# Designing a minibinder against a Flavihumibacter DUF3347 protein

The target was a DUF3347 domain-containing protein from Flavihumibacter, and the sequence used may represent only one domain of it.

Target sequence: MKIYLIIATLLFSAVTHAQEKDPVMQVIDQYMKVKDALVKSDATAAAKEAGLLLKILQSPKMDNLAMDIKTIAATKDLEKQRAAFASLSADMYMQVRASKIHTTLYYLHCQKYNNGRGASWLSKESVIRNPYYGNAMPPCGSIVETLRPK

Its binding site combined a helical face, adjoining strands and nearby loops. The binder was a 69-residue helical minibinder.

Starting design: VNFEDNPEDFARAVRRARRALRSGSADPEFAERFLARMGSPGAQRYYRRLDPREKEEIRRLIDRFLSLR

Modelled complex:
Amino acid sequence: MKIYLIIATLLFSAVTHAQEKDPVMQVIDQYMKVKDALVKSDATAAAKEAGLLLKILQSPKMDNLAMDIKTIAATKDLEKQRAAFASLSADMYMQVRASKIHTTLYYLHCQKYNNGRGASWLSKESVIRNPYYGNAMPPCGSIVETLRPK
Amino acid sequence: VNFEDNPEDFARAVRRARRALRSGSADPEFAERFLARMGSPGAQRYYRRLDPREKEEIRRLIDRFLSLR
């Protein structure tokens, strides 16, 4: 009985720690919700999801993301949200490359956005769903990198 | 001791990368080596300290090398 309880406690603690999301993965998962809102051209949802992203942003290592996230959360202007999202996406890419990730991510690029200056984004899917133009045209984008679990 | 922990090593890599692009001498192998450095702790510390304009320059540099490999 007592030995069984100790073993169960250790297993429960190990499972709990193993199931606890890495802070970077939590940020990545919430970033994807902001991306998906912009794919749908839904400025209200984008602002809401950015507000949630800001709440989970707790690491000093990731405080550089906060300005762009605040910009997205503070407006319903889709063009302002998309401009800030372009900057956020590049900063997220830098963070992801420095981090241990637990799923395959795709880094995509659309050269046409921002008067030909281009913008990039991260996705969990290889399908091209562009957050800067939404679904209104043939999709602009190509996968420029596949980031695999390390 | 770890090269990848030192932000100055990444700063030097950025300067070399810019020269390679200006001269047209950046090839896919150079691009792969430069992009591999982007995940280092030193690269992160260098990048985080940059102002928004400098960050945009680094992001454009990365995008160019992603297209070259």
């Amino acid at each position: 009985m007592k030995i069984y309880l100790i073993i169960a406690t250790l297993l429960f603690s190990a499972v709990t720690h193993a199931q606890e999301k890495d802070p970077v993965m939590q940020v990545i998962d919430q970033y994807m919700k902001v991306k998906d809102a912009l794919v749908k051209s839904d400025a209200t949802a984008a602002a809401k999801e950015a507000g949630l992203l800001l709440k989970i942003l707790q690491s000093p290592k990731m405080d550089n993301l906060a300005m762009d996230i605040k910009t997205i959360a503070a407006t319903k202007d889709l063009e302002k949200q998309r401009a800030a999202f372009a900057s956020l996406s590049a900063d997220m890419y830098m963070q992801v490359r420095a981090s241990k990730i637990h799923t395959t991510l795709y880094y995509l690029h659309c050269q046409k956005y921002n008067n030909g200056r281009g913008a990039s984004w991260l996705s969990k899917e290889s399908v091209i769903r562009n957050p800067y133009y939404g679904n209104a045209m043939p999709p602009c984008g190509s996968i420029v990198e596949t980031l695999r679990p390390k | 001791v770890n090269f990848e922990d030192n932000p100055e090593d990444f700063a030097r890599a950025v300067r070399r990368a810019r020269r390679a692009l200006r001269s047209g001498s950046a090839d896919p192998e150079f691009a792969e080596r430069f992009l591999a450095r982007m995940g280092s702790p030193g690269a992160q510390r260098y990048y985080r300290r940059l102002d928004p304009r400098e960050k945009e320059e680094i992001r454009r540099l990365i995008d160019r090398f992603l297209s070259l490999r």

All structures and outcomes here were computed, and none was measured in an assay. Each variant was built on and compared with the current lead, initially the starting design.

## Variant 1: G39V+Q44V+R48G+L66V

G39V+Q44V+R48G+L66V was modeled first and appeared to impair binding. On binder helix 3, Gln44 had hydrogen-bonded to the backbone of target Met94, and Arg48 to target Pro60, Lys61 and Asn64. Neither replacement side chain can form such bonds. Gly39 had grazed target Arg97 and Ala98, while Leu66 had rested on the target's strands. No reliable pose emerged, and no single substitution could be blamed.

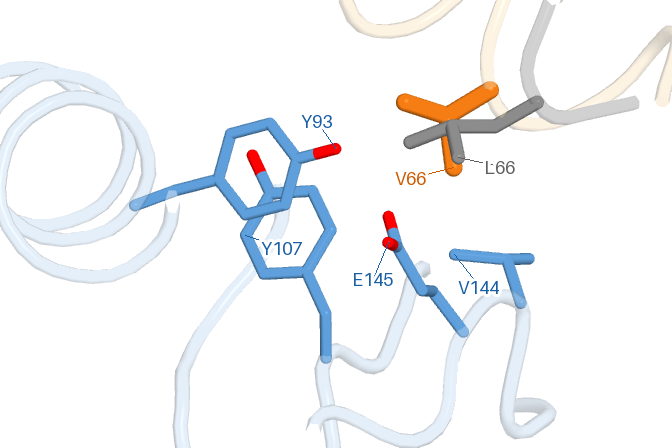
L66V beside target Tyr93, Tyr107, Val144 and Glu145, with the old side chain gray, the new one orange and target residues blue. The close-ups each come from a single predicted structure, whose polar contacts are dashed; the text counts only contacts that most of the models share.

## Variant 2: L66V

Carrying L66V alone, the binder was predicted to bind less well than the current lead. Leu66, on helix 4, had lain against target Tyr107, Val144 and Glu145. The shorter valine may have filled that patch poorly in this background, although the complex was too uncertain to show it.

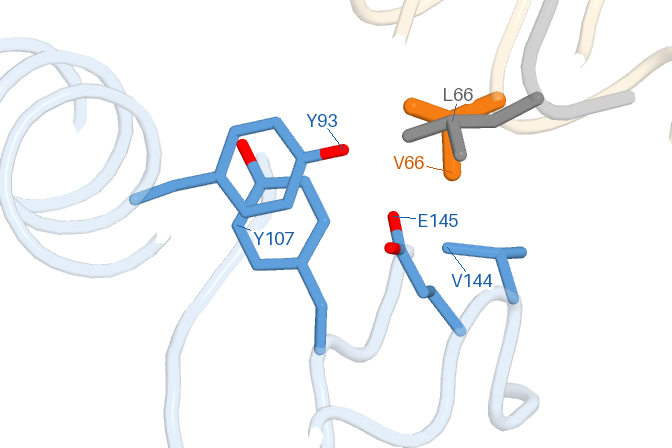
L66V with target Tyr93, Tyr107, Val144 and Glu145.

## Variant 3: A36D+D63E

With A36D+D63E adopted, the target was expected to be held more tightly. On binder helix 2, Ala36 had only brushed target Arg97, whereas Asp36 formed a salt bridge with it, as did the binder's Glu32. Glu63, like the aspartate before it, made only glancing contact near target His109 and Ser120. Binder Met38 and Gln44 lost some contacts. Charge pairing plausibly explained the gain, though neither substitution was tested alone. This became the current lead.

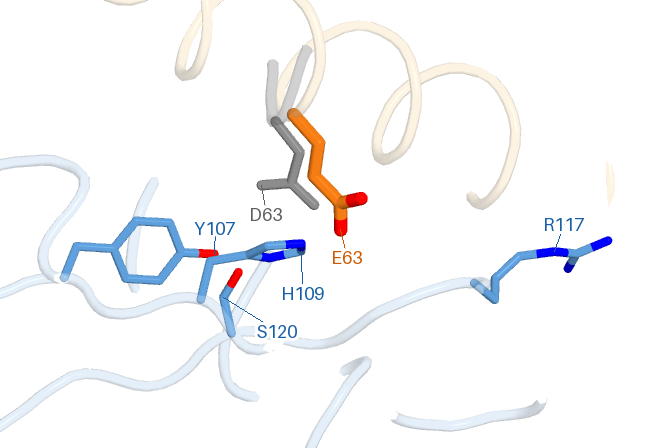
D63E with target Tyr107, His109, Arg117 and Ser120.

## Variant 4: R60W

Engineering in R60W gave the target a far looser predicted partner. Arg60, on helix 4, had leaned on target Arg117 despite their shared positive charge. Tryptophan removed that repulsion but left no credible pose, perhaps because its rigid ring did not fit where a flexible chain had.

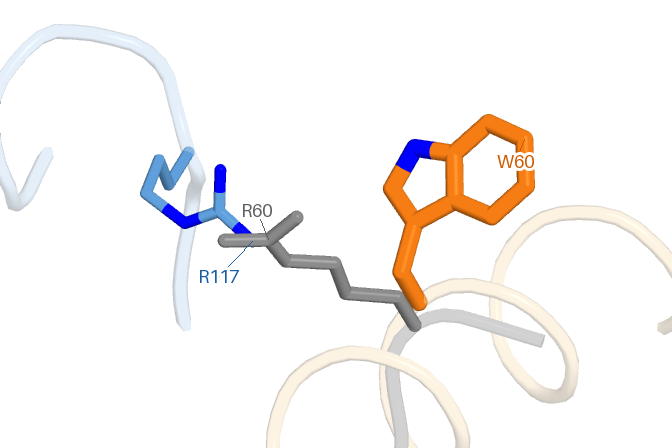
R60W next to target Arg117.

## Variant 5: R16E

The model suggested that R16E left affinity lower than before. Neither arginine nor glutamate at this helix 1 position touched the target consistently, so the contacts did not explain the loss.

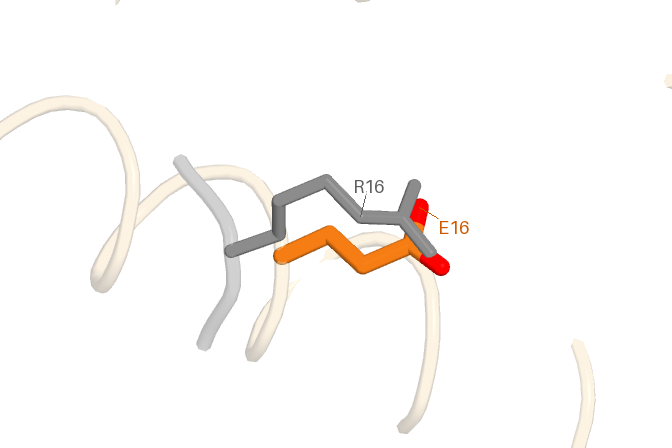
R16E, with no target residue near enough to draw.

## Variant 6: I62D

For I62D, the predicted binding outlook was strongly negative. Ile62, on helix 4, had nestled against target Met94, and with aspartate the binder could not be placed reliably. Burying a carboxylate against a nonpolar side chain is costly, which was the likely cause.

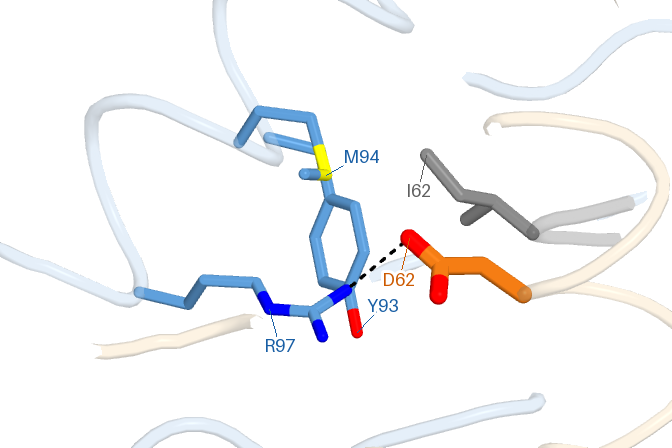
I62D with target Tyr93, Met94 and Arg97.

## Variant 7: P28E+D36A+Q44R+E63A

Modeling P28E+D36A+Q44R+E63A pointed to severely impaired binding, with no dependable pose. Alanine could not keep Asp36's salt bridge to target Arg97, and arginine put a charge where Gln44 had met target Met94. Pro28 had made no lasting contact and Glu63 only marginal ones. Their individual effects could not be separated.

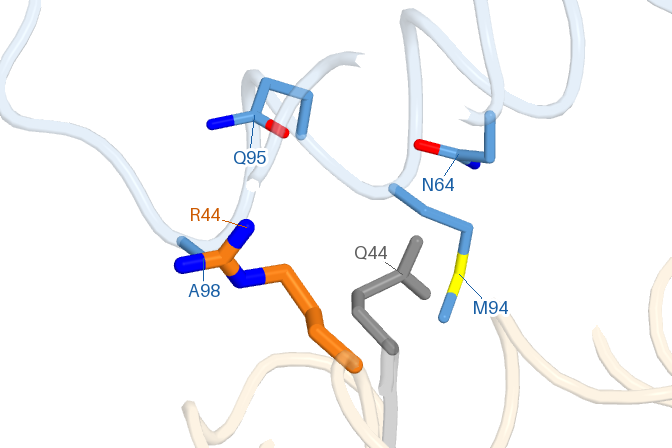
Q44R with target Asn64, Met94, Gln95 and Ala98.

## Variant 8: R59K+E63D

Carrying R59K+E63D, the binder fell far below the current lead in predicted binding. Arg59, on helix 4, had formed a salt bridge with target Asp91, hydrogen-bonded to Ser87 and covered Ala90. Glu63 had skimmed target His109, Arg117 and Ser120. Both substitutions kept the charge but shortened the side chain, so reach may have mattered. The resulting pose was too uncertain to interpret.

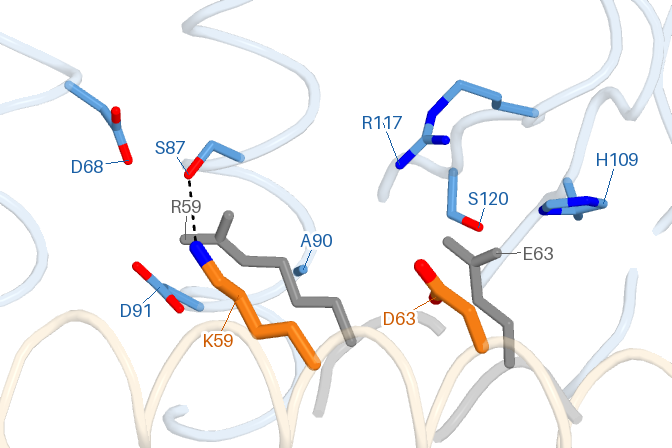
R59K+E63D with target Asp68, Ser87, Ala90, Asp91, His109, Arg117 and Ser120.

## Variant 9: E32R+R48D+R59S+I62A

With E32R+R48D+R59S+I62A, the target was expected to be held much more weakly. The binder's Glu32 and Arg59 had paired with target Arg97 and Asp91, while Arg48 and Ile62 had touched target Asn64 and Met94. Reversing two charges and truncating two side chains probably removed too much at once, and no convincing complex formed.

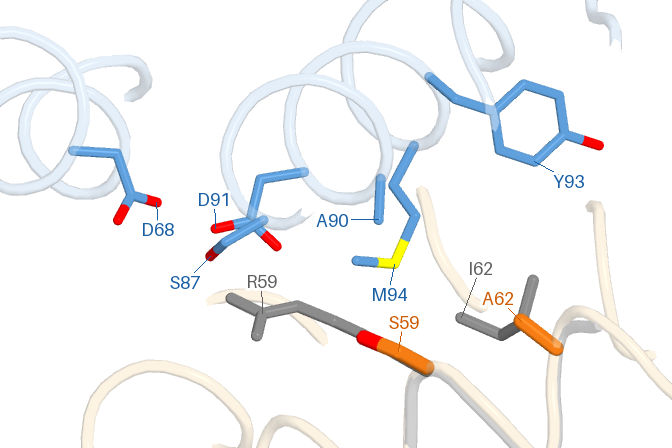
R59S+I62A laid onto the earlier design's pose, with target Asp68, Ser87, Ala90, Asp91, Tyr93 and Met94.

## Variant 10: Q44R

Q44R by itself made the binder a far looser partner in the prediction. Gln44 had sat against target Met94, and a longer, charged side chain may have been hard to accommodate there. The pose was again unreliable. This substitution could have accounted for variant 7's loss, without clearing the other three.

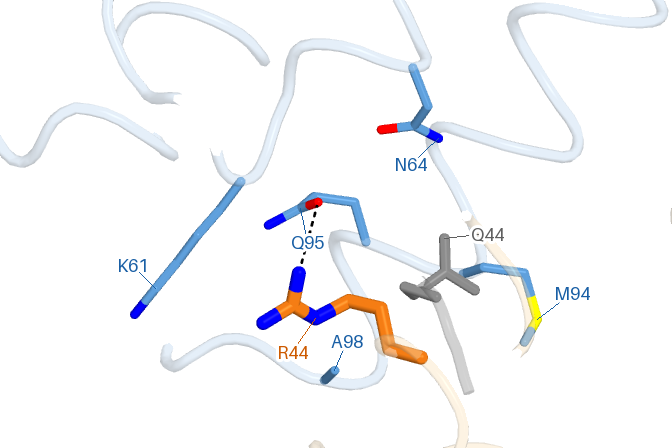
Q44R with target Lys61, Asn64, Met94, Gln95 and Ala98.

## Variant 11: S67L

The model suggested that S67L raised affinity. Ser67, near the end of helix 4, had made no regular contact, but leucine reached target His109, probably adding useful nonpolar packing against its ring. Binder Glu63 also gained a hydrogen bond to His109, while Arg59 lost its bond to target Ser87. S67L was carried forward.

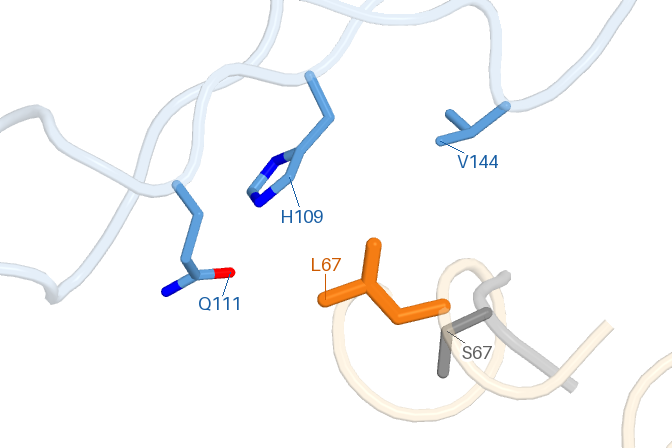
S67L with target His109, Gln111 and Val144.

## Variant 12: L66V

For L66V on the current lead, the predicted outlook was positive. Valine kept leucine's contacts with target Tyr93, Tyr107 and Val144. Meanwhile, binder Glu63 gained hydrogen bonds to target Tyr107 and Ser120, and Leu67 reached target Val144.

The same substitution had hurt in variant 2, before Asp36, Glu63 and Leu67 were present. With those in place, a smaller residue may have let helix 4 settle closer to the strands. L66V was kept.

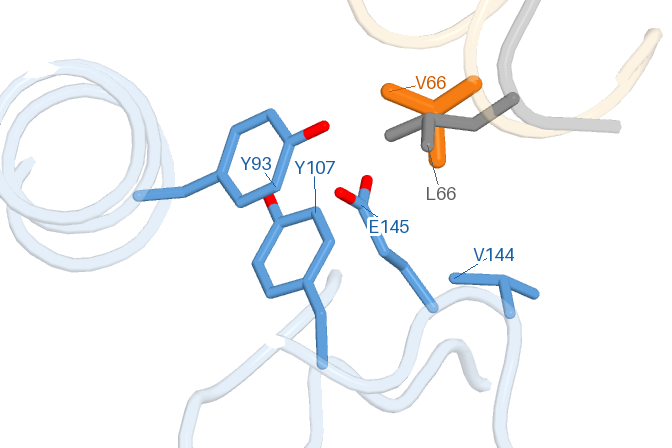
L66V among target Tyr93, Tyr107, Val144 and Glu145.

## Variant 13: E4A

When modeled, E4A appeared to leave binding essentially unaffected. Position 4 lay in the binder's N-terminal loop and did not engage the target with either side chain. The current lead was unchanged.

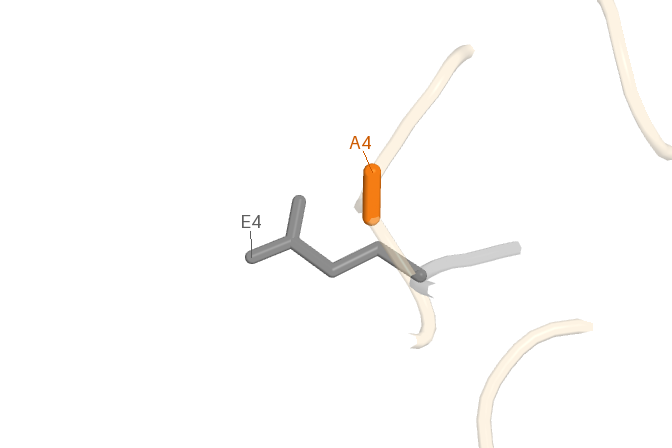
E4A, with no target residue close enough to show.

## Variant 14: D36Y

Carrying D36Y, the binder was impaired in predicted binding. Tyrosine only grazed target Arg97, where aspartate had made a salt bridge, and binder Glu63 lost its hydrogen bond to target His109. The result supported a role for the negative charge at position 36.

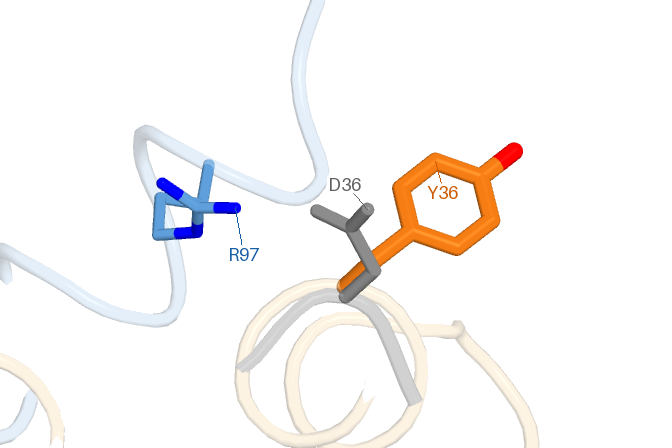
D36Y next to target Arg97.

## Variant 15: M38Y

With M38Y in place, the target was expected to be held far more weakly. Met38, on helix 2, had scarcely touched target Met94, while tyrosine packed against it. That added contact did not explain the loss, though the ring may have crowded the binder's own helices.

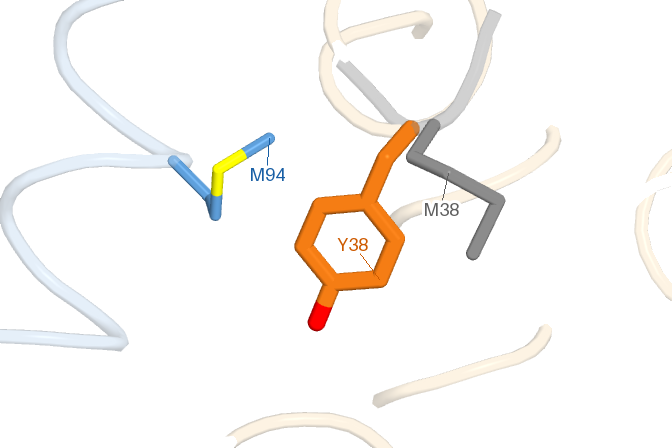
M38Y next to target Met94.

## Variant 16: R33D+I62V+F65L+R69Q

Engineering in R33D+I62V+F65L+R69Q gave the target a tighter predicted partner. The C-terminal Arg69 had formed a salt bridge with target Glu145 but also sat near the like-charged target Arg97. Glutamine hydrogen-bonded to Glu145 without that repulsion. Val62 kept contact with target Met94 and added Tyr93, while positions 33 and 65 stayed off the interface.

Binder Met38 and Tyr47 gained packing against target Met94, although Glu32 lost its salt bridge to Arg97 and Glu63 its bond to His109. Less repulsion and a snugger fit may both have helped, but no substitution could be credited alone. All four entered the current lead.

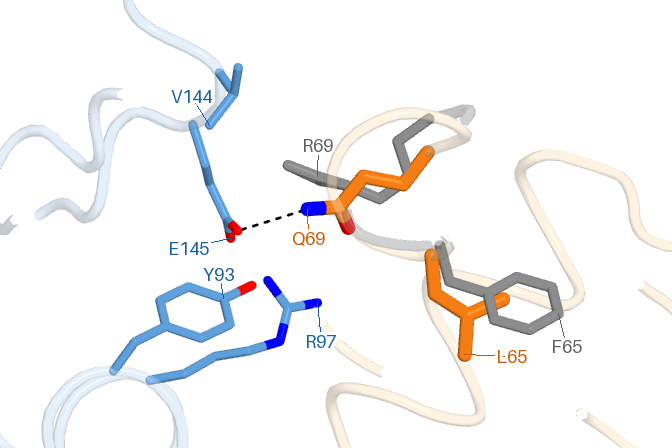
R69Q and F65L with target Tyr93, Arg97, Val144 and Glu145.

## Variant 17: P52R

The model suggested that P52R left affinity about where it was. Neither residue at this helix 4 position made sustained contact with the target, and the substitution was not kept.

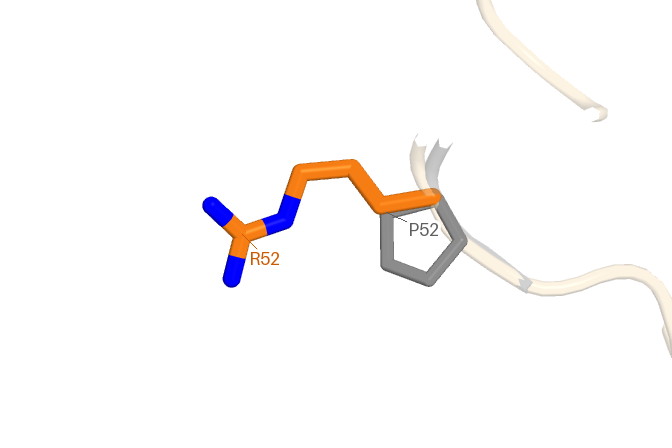
P52R, with no target residue within drawing range.

## Variant 18: D36N+K55R+R59S+L67I

For D36N+K55R+R59S+L67I, the predicted outlook was strongly negative. Asn36 and Ser59 made only hydrogen bonds to target Arg97 and Asp91, in place of salt bridges. Ile67 kept target His109 but lost Val144, and Arg55, like lysine, merely brushed target Asn64. Binder Glu63 picked up target Ala90, while Met38 slipped off Met94. The lost charge pairs were the likeliest cause, though they were not isolated.

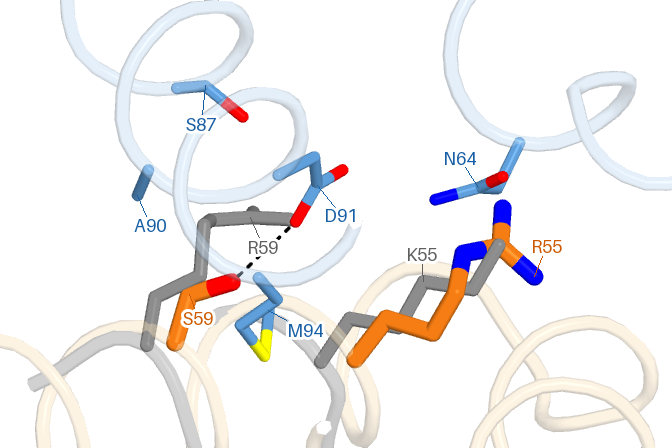
R59S and K55R with target Asn64, Ser87, Ala90, Asp91 and Met94.

## Variant 19: R59K

R59K, modeled alone, appeared to impair binding. Lysine kept arginine's salt bridge to target Asp91 and its contact with Ala90, and added a salt bridge to target Asp68 and a hydrogen bond to Ser87. These contacts did not explain the decline. Arginine's broad, flat guanidinium group may simply have suited this surface better, and it stayed.

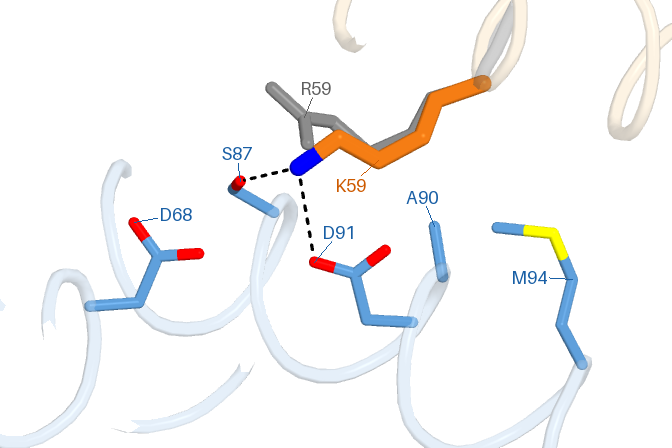
R59K with target Asp68, Ser87, Ala90, Asp91 and Met94.

## What the target wanted from a binder

The best design was variant 16, which carried R33D+A36D+I62V+D63E+F65L+L66V+S67L+R69Q. It had a confidently modeled interface and was predicted to bind far better than the starting design.

Final design: VNFEDNPEDFARAVRRARRALRSGSADPEFAEDFLDRMGSPGAQRYYRRLDPREKEEIRRLVERLVLLQ

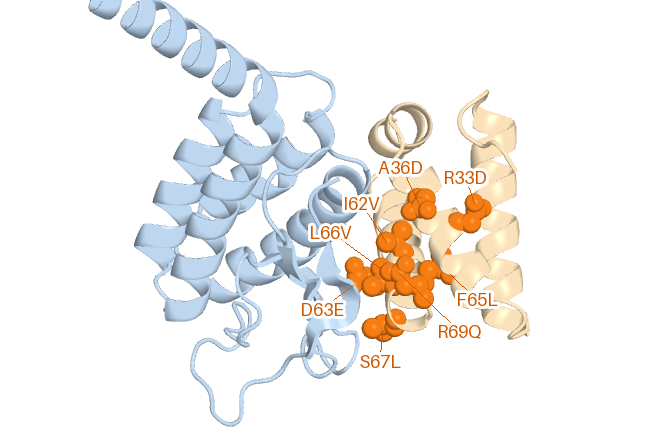
The final complex, with the target pale blue, the binder pale orange and side chains that differ from the start as orange spheres.

On the target's helical face, the predictions favored two charge pairs: binder Asp36 with target Arg97, and binder Arg59 with target Asp91, which also accepted a hydrogen bond from binder Tyr47. Around target Tyr93 and Met94, they favored a small branched hydrophobe at position 62 and methionine at 38.

On the strands, they favored Leu67 against target His109 and Val144, with Glu63 hydrogen-bonding to target Tyr107 and Ser120. Valine was preferred at 66 only in the later background that included these residues. A neutral Gln69 served target Glu145, though it was never tested alone.

The predictions argued against aromatic rings at binder positions 36, 38 and 60, aspartate at 62, arginine at 44, lysine at 59 and glutamate at 16. Neither an added contact nor the removal of a like-charge pair was enough to ensure better predicted binding.